# Interface edits in a minibinder against N-(5'-phosphoribosyl)anthranilate isomerase

The target was N-(5'-phosphoribosyl)anthranilate isomerase from Betaproteobacteria.

Target sequence: MGLLTNSPGRTRVKICGLKTPADVDAAVAAGVDAVGFVFYPPSPRAVTPNIAAALISRLPAGVDAVGLVVNATDAEFEAIRAATTITLWQFHGDESPEECERLAAEQPWMKAARIGAGFAFDDFSLQYRQANAFLLDALVEGYGGGGVPFDWSGIPQTWISANAPQVVLSGGLNVHNVGEAIACLHPCAVDVSSGVEISKGVKDHVLMRQFIEAVRAADASSSS

Starting minibinder: MAKLTREETEQYKLLHRELLRQFLAENAPDDEDADDPDSFDELFERFRRKYSRDAIVRILRARR

Modelled complex:
């Protein structure tokens, strides 16, 4: 059923920025619900449409192929659509709601928000009300050896209570903090990229498995 | 949020890519940090603060 299937007690998992067949196979074996492909050439995680098409062919039914774009031109977007079987779009740039609807057409899509001080949650969800999900990119300051705890206090309780079934939580998640994030926010899904890498841009298959195990453990604990 | 025509939207996307390329070249001229995904995320955030959507729209429209 993919990433955006809201099932109580079953938080969905996306692993983003996959570039090799071995990484895709490992994510599938670990039990991922979606895999993200980055179509943004400036990013060190970027893939071409032809590479992504080959990687997508390895995915079983029920695993979403997420296409992440950042201000893609119409020509770029259509080239990705023509070459691949993306099942869910992620608009991570300055795309307007009208632009997202036009480009995605009948396909499902989610809009990323970069969460910072003073972020206007109600305005965002109203503007992007046609999105199938909101991906909250919550940057975790200081984690990685000297860290400040991940702080979700900036998400208004009334907003998250109303919107959690369509929230994908992203940004700075890892094996150590994902359980707390799930317990605090009860999102539809969680998204991880650098938190499962051995080094910049290189996925660690053990961390991928451990991350998904931590999500499953959080769901099973009834801490909700 | 400024309304753009469809043609302006396409020009915006190309300008955004051009400005980002120039910003990355100016602010990470040497090696180690340019390939680091965490460094890219930090530089991208700095880029977005300097080149807000409205700032890029102003540049776009000043080009005639």

All structures and binding effects described here were computed predictions rather than measurements.

## Helix 2 against the target's Pro42–Pro44 loop and Arg114

Trial 1 made the edit F40W in helix 2, where binder Phe40 rested against target Pro42, Ser43 and Pro44. The variant's predicted grip loosened relative to the template (the best design so far, here the starting one). Trp40 could not be placed reliably. Aromatic rings pack well on prolines, but the larger indole may have been too bulky for this loop.

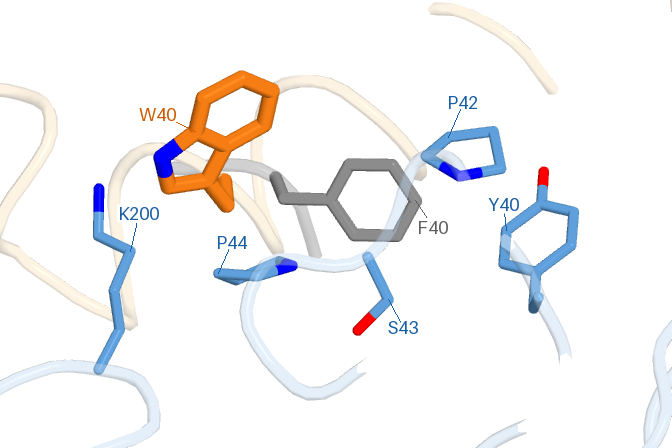
Close-up of F40W, with the old side chain in gray, the new one in orange, and target Tyr40, Pro42, Ser43, Pro44 and Lys200 in blue. Only one of the repeated predictions is pictured each time, with dashes for its possible hydrogen bonds; only those that persist from model to model count as bonds in the text.

Trial 2 examined E45D, shortening a helix 2 glutamate that formed a salt bridge with target Arg114. The prediction was enhanced binding, and the variant became the template. Asp45 kept the negative charge but had no consistent partner on the target, so the contacts did not explain the gain.

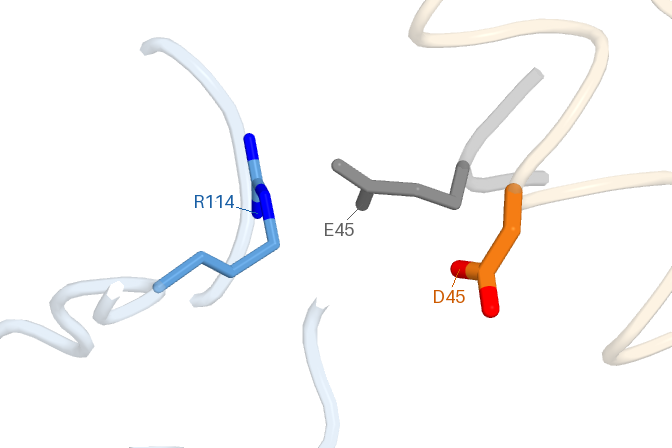
The E45D edit beside target Arg114.

## Helix 1 and the charged positions of helix 2

Trial 3 combined K13H+L20I in helix 1. Binder Lys13 lay along target Asn71, Ala72 and Thr73, hydrogen-bonded to the Ala72 backbone, and formed salt bridges with Asp74 and Glu99, close to the like-charged Arg102. Binder Leu20 leaned on target Tyr40 and Pro42. The pair was predicted to make the binder far inferior to the template, and no dependable binding mode emerged. Histidine, shorter and mostly neutral, probably could not replace the lysine's network, while β-branched isoleucine may have altered the packing. Neither edit was tested alone.

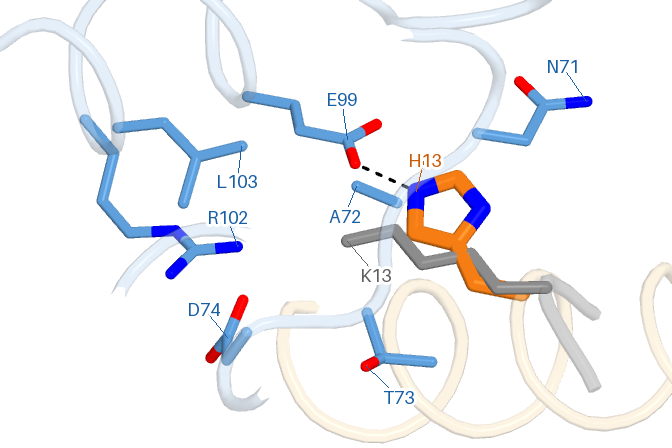
The K13H edit among target Asn71, Ala72, Thr73, Asp74, Glu99 and Arg102.

Trial 4 introduced L14A+D38E. Binder Leu14, in helix 1, touched target Thr73, and binder Asp38, in helix 2, touched target Lys200. Modelled engagement of the target waned sharply, leaving the binder's position uncertain. Alanine may have removed useful nonpolar contact with the threonine, although the longer acid at position 38 could also have contributed.

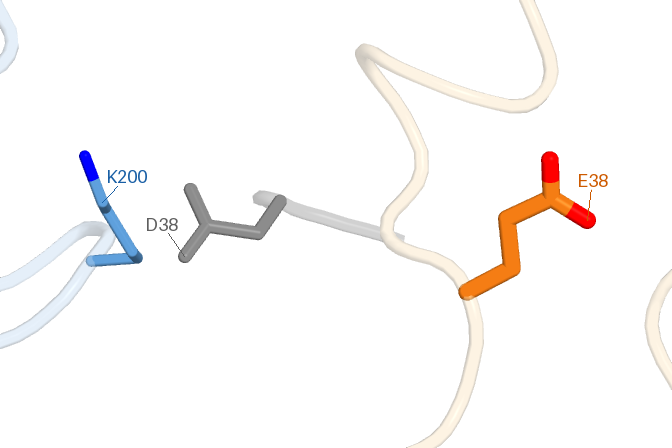
The D38E edit near target Lys200, with the variant superimposed on the template's pose.

Trial 5 paired T9R+R49E. Binder Thr9, in helix 1, only grazed target Glu99, whereas binder Arg49, in helix 2, formed a salt bridge with target Glu141. The computed verdict was strongly destabilizing for binding, with no trustworthy arrangement of the complex. Reversing the charge at position 49 could have turned attraction into repulsion, but this trial could not apportion the loss.

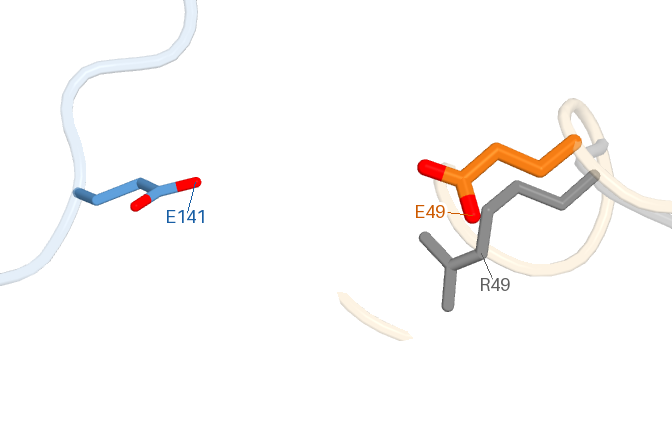
The R49E edit beside target Glu141.

Trial 6 applied T9R alone, replacing the threonine that brushed target Glu99. The predicted grip loosened greatly, and the arginine's contacts could not be assigned. Although it might have paired with Glu99, its bulk or repulsion from nearby target Arg102 plausibly mattered more. T9R thus sufficed for a large loss, leaving the effect of R49E unknown.

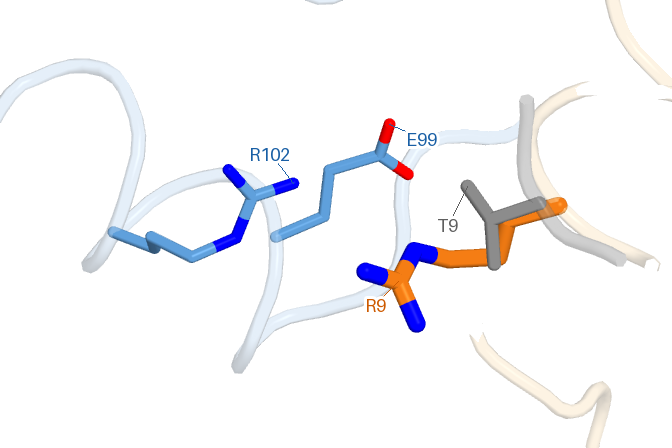
The T9R edit with target Glu99 and Arg102.

## Helices 2 and 3 against the target's loops

Trial 7 returned to F40W, now on the template carrying E45D, where binder Phe40 still covered target Pro42, Ser43 and Pro44. The prediction was much reduced binding. No well-defined complex resulted, and the agreement between backgrounds suggested that this loop accommodated a phenyl ring better than an indole.

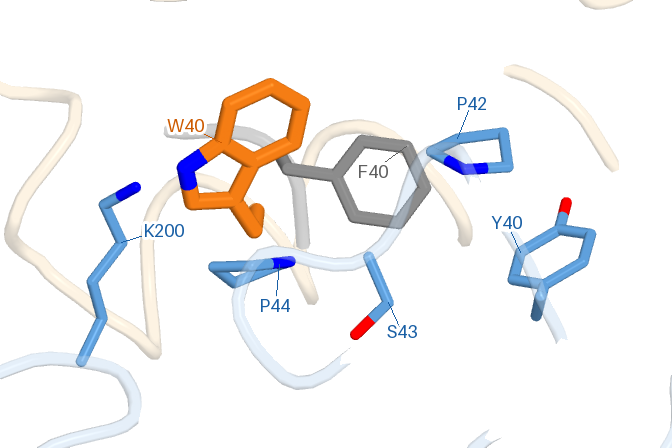
The F40W edit with target Tyr40, Pro42, Ser43, Pro44 and Lys200.

Trial 8 made R53Y in helix 3, where binder Arg53 lay against target Asp94. In predicted binding, the variant was far inferior to the template, and its placement was unresolved. A flexible, positive side chain probably suited the acidic neighbour better than a rigid, neutral ring, even without a salt bridge.

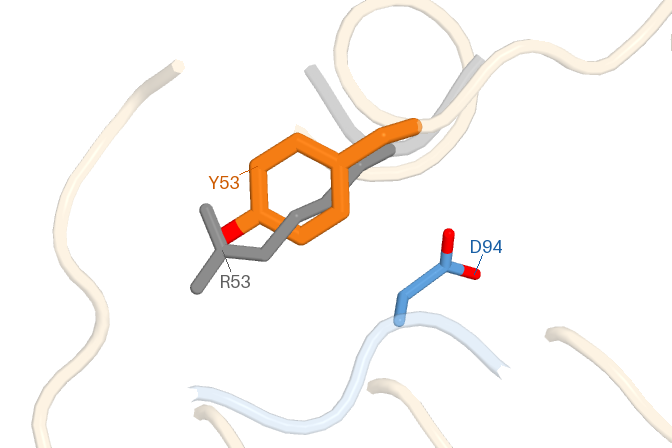
The R53Y edit beside target Asp94.

Trial 9 introduced R48Q in helix 2. Binder Arg48 had formed a salt bridge with target Asp94 in the starting design, but in the template it pressed against target Arg114, another positive residue. Modelled engagement intensified markedly, and the template thereafter carried E45D+R48Q. Gln48 stayed against Arg114 and hydrogen-bonded to it, while binder Pro37 gained contact with target Arg45. The neutral amide likely helped by exchanging charge repulsion for a favorable polar interaction.

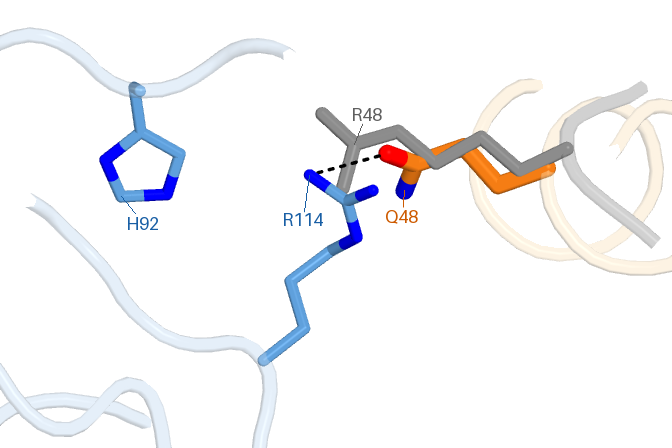
The R48Q edit with target His92 and Arg114.

## Helix 1 against the target's acidic residues

Trial 10 combined E10R+Y12F. Binder Glu10 sat against target Thr73 and Asp74 and hydrogen-bonded to the Asp74 backbone, despite sharing that residue's charge. Binder Tyr12 touched target Asp94 and hydrogen-bonded to it. The pair was computed to be strongly destabilizing for binding and gave no credible docked structure. Phenylalanine lacks the tyrosine hydroxyl, and arginine cannot accept a hydrogen bond as glutamate does, so either edit may have broken a polar anchor.

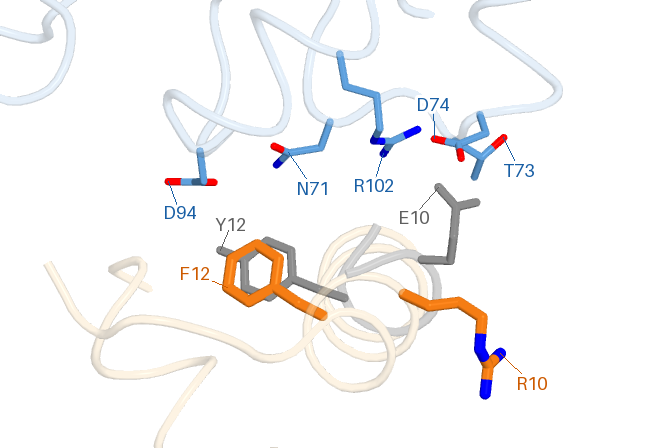
The E10R+Y12F edits with target Asn71, Thr73, Asp74, Asp94 and Arg102.

Trial 11 placed T9R on the updated template, in which binder Thr9 made fuller contact with target Glu99. The predicted grip again loosened greatly, and the binding mode was unclear. As before, the site appeared to suit a small, neutral side chain better than a long, positive one.

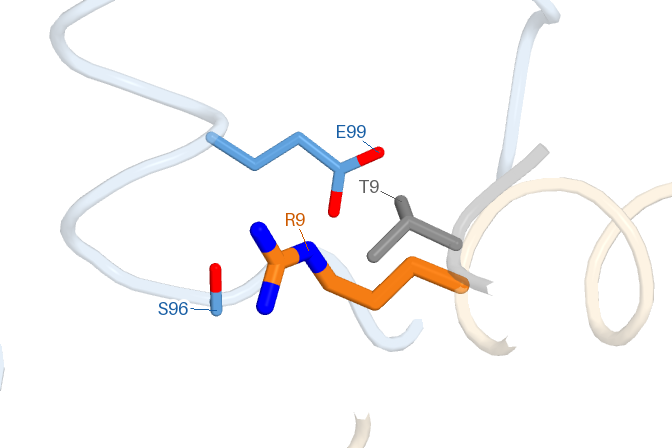
The T9R edit with target Ser96 and Glu99.

## The surfaces around target Tyr40 and Arg114

Trial 12 examined F44Y in helix 2, adding a hydroxyl to the binder ring that rested on target Tyr40. The prediction was much reduced binding. Tyr44 retained that contact, and binder Asp45 gained a salt bridge with target Arg114. However, binder Leu14 lost contact with target Thr73, as did binder Pro37 with target Arg45. In this background, the hydroxyl may have shifted how the binder sat.

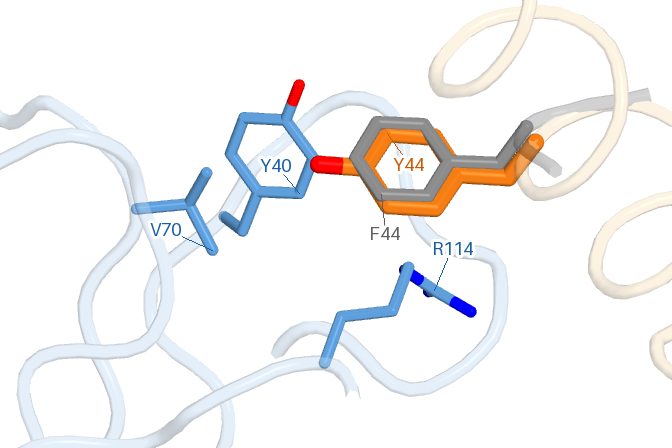
The F44Y edit with target Tyr40, Val70 and Arg114.

Trial 13 made E10D+R17M in helix 1. Binder Glu10 touched target Thr73 and hydrogen-bonded to the Asp74 backbone. Binder Arg17 lay across target Tyr40 and Pro42 and formed a salt bridge with Glu76. The variant was expected to be far inferior to the template in binding. Met17 preserved the packing without the salt bridge, and Asp10 made no lasting contact. Binder His16 gained a hydrogen bond to target Tyr40, but binder Arg6, Thr9 and Leu14 lost their packing against target Arg102, Glu99 and Thr73, respectively. Helix 1 had probably lost some anchoring, through either edit or both.

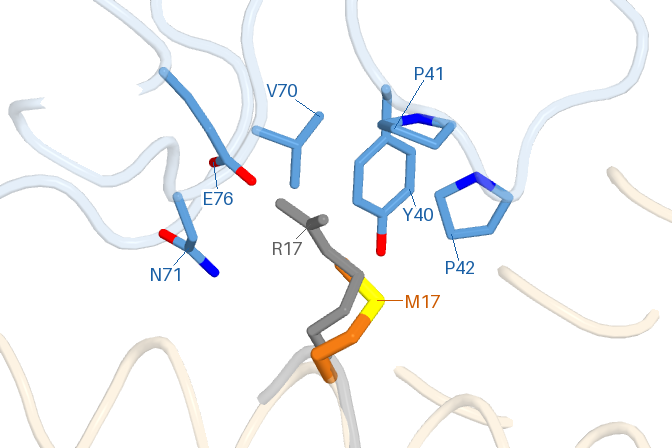
The R17M edit with target Tyr40, Pro41, Pro42, Val70, Asn71 and Glu76.

Trial 14 paired D35M+F44Y. Binder Asp35, in the loop before helix 2, skimmed target Pro44, and binder Phe44 rested on target Tyr40. Modelled engagement intensified, and both edits entered the template. Met35 remained only marginally in touch with Pro44, and Tyr44 stayed on Tyr40. Comparison with trial 12 indicated that D35M helped when Tyr44 was present, though it was never tested alone. The contacts at these positions did not explain the reversal.

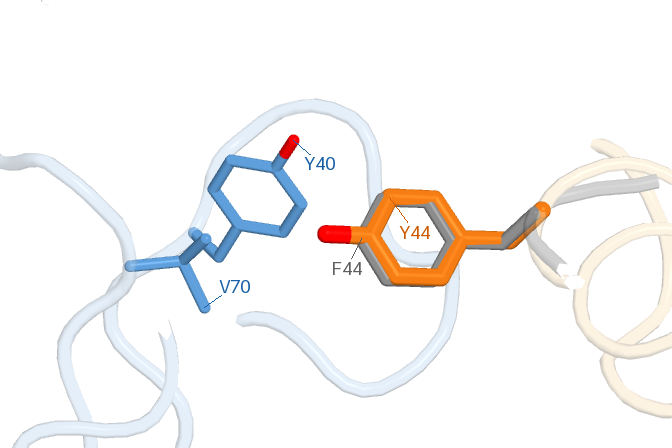
The F44Y edit with target Tyr40 and Val70.

Trial 15 introduced D45S, at a binder aspartate that now formed a salt bridge with target Arg114. The computed verdict was roughly neutral for binding, and the template kept Asp45. Ser45 hydrogen-bonded to the same arginine. Together with trial 2, this suggested that a short, polar side chain mattered more here than a salt bridge.

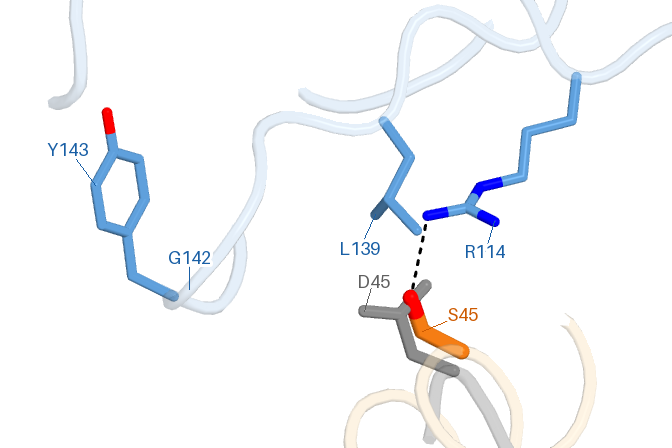
The D45S edit with target Arg114, Leu139, Gly142 and Tyr143.

## The interface as a whole

The best design carried D35M+F44Y+E45D+R48Q. Its interface was modelled with confidence, and it was predicted to bind far better than the starting design.

Final sequence: MAKLTREETEQYKLLHRELLRQFLAENAPDDEDAMDPDSFDELYDRFQRKYSRDAIVRILRARR

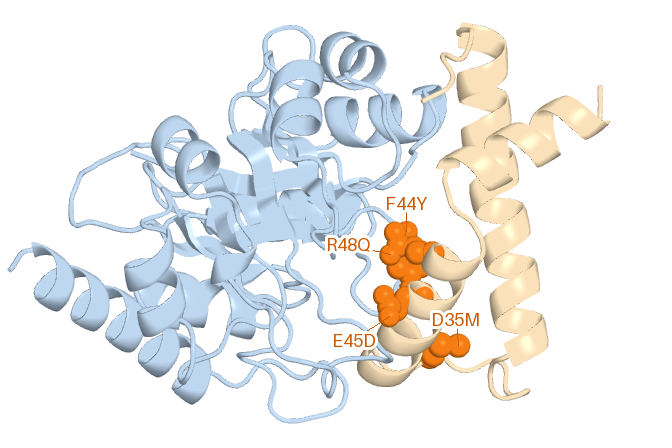
The final complex, with the target in pale blue, the binder in pale orange, and side chains that differ from the start as orange spheres.

On helix 1, the predictions favored a polar network. Binder Glu10 reached the backbone of target Asp74, Tyr12 hydrogen-bonded to target Asp94, Lys13 bridged target Asp74 and Glu99, and Arg17 paired with target Glu76. Binder Leu14 and Leu20 added nonpolar packing. All of these were edited only in pairs, so their individual importance remained inferred.

On helix 2, the predictions favored phenylalanine at binder position 40 against the target's Pro42–Pro44 loop. Target Tyr40 was met by an aromatic ring at binder position 44, with tyrosine favored only alongside Met35. Near target Arg114, the preferred binder residues were a short, polar one at position 45 and a neutral hydrogen-bonding one at 48. On helix 3, Arg53 was preferred beside target Asp94.

The predictions argued against arginine at binder position 9, tryptophan at 40, tyrosine at 53, and a positive side chain facing target Arg114.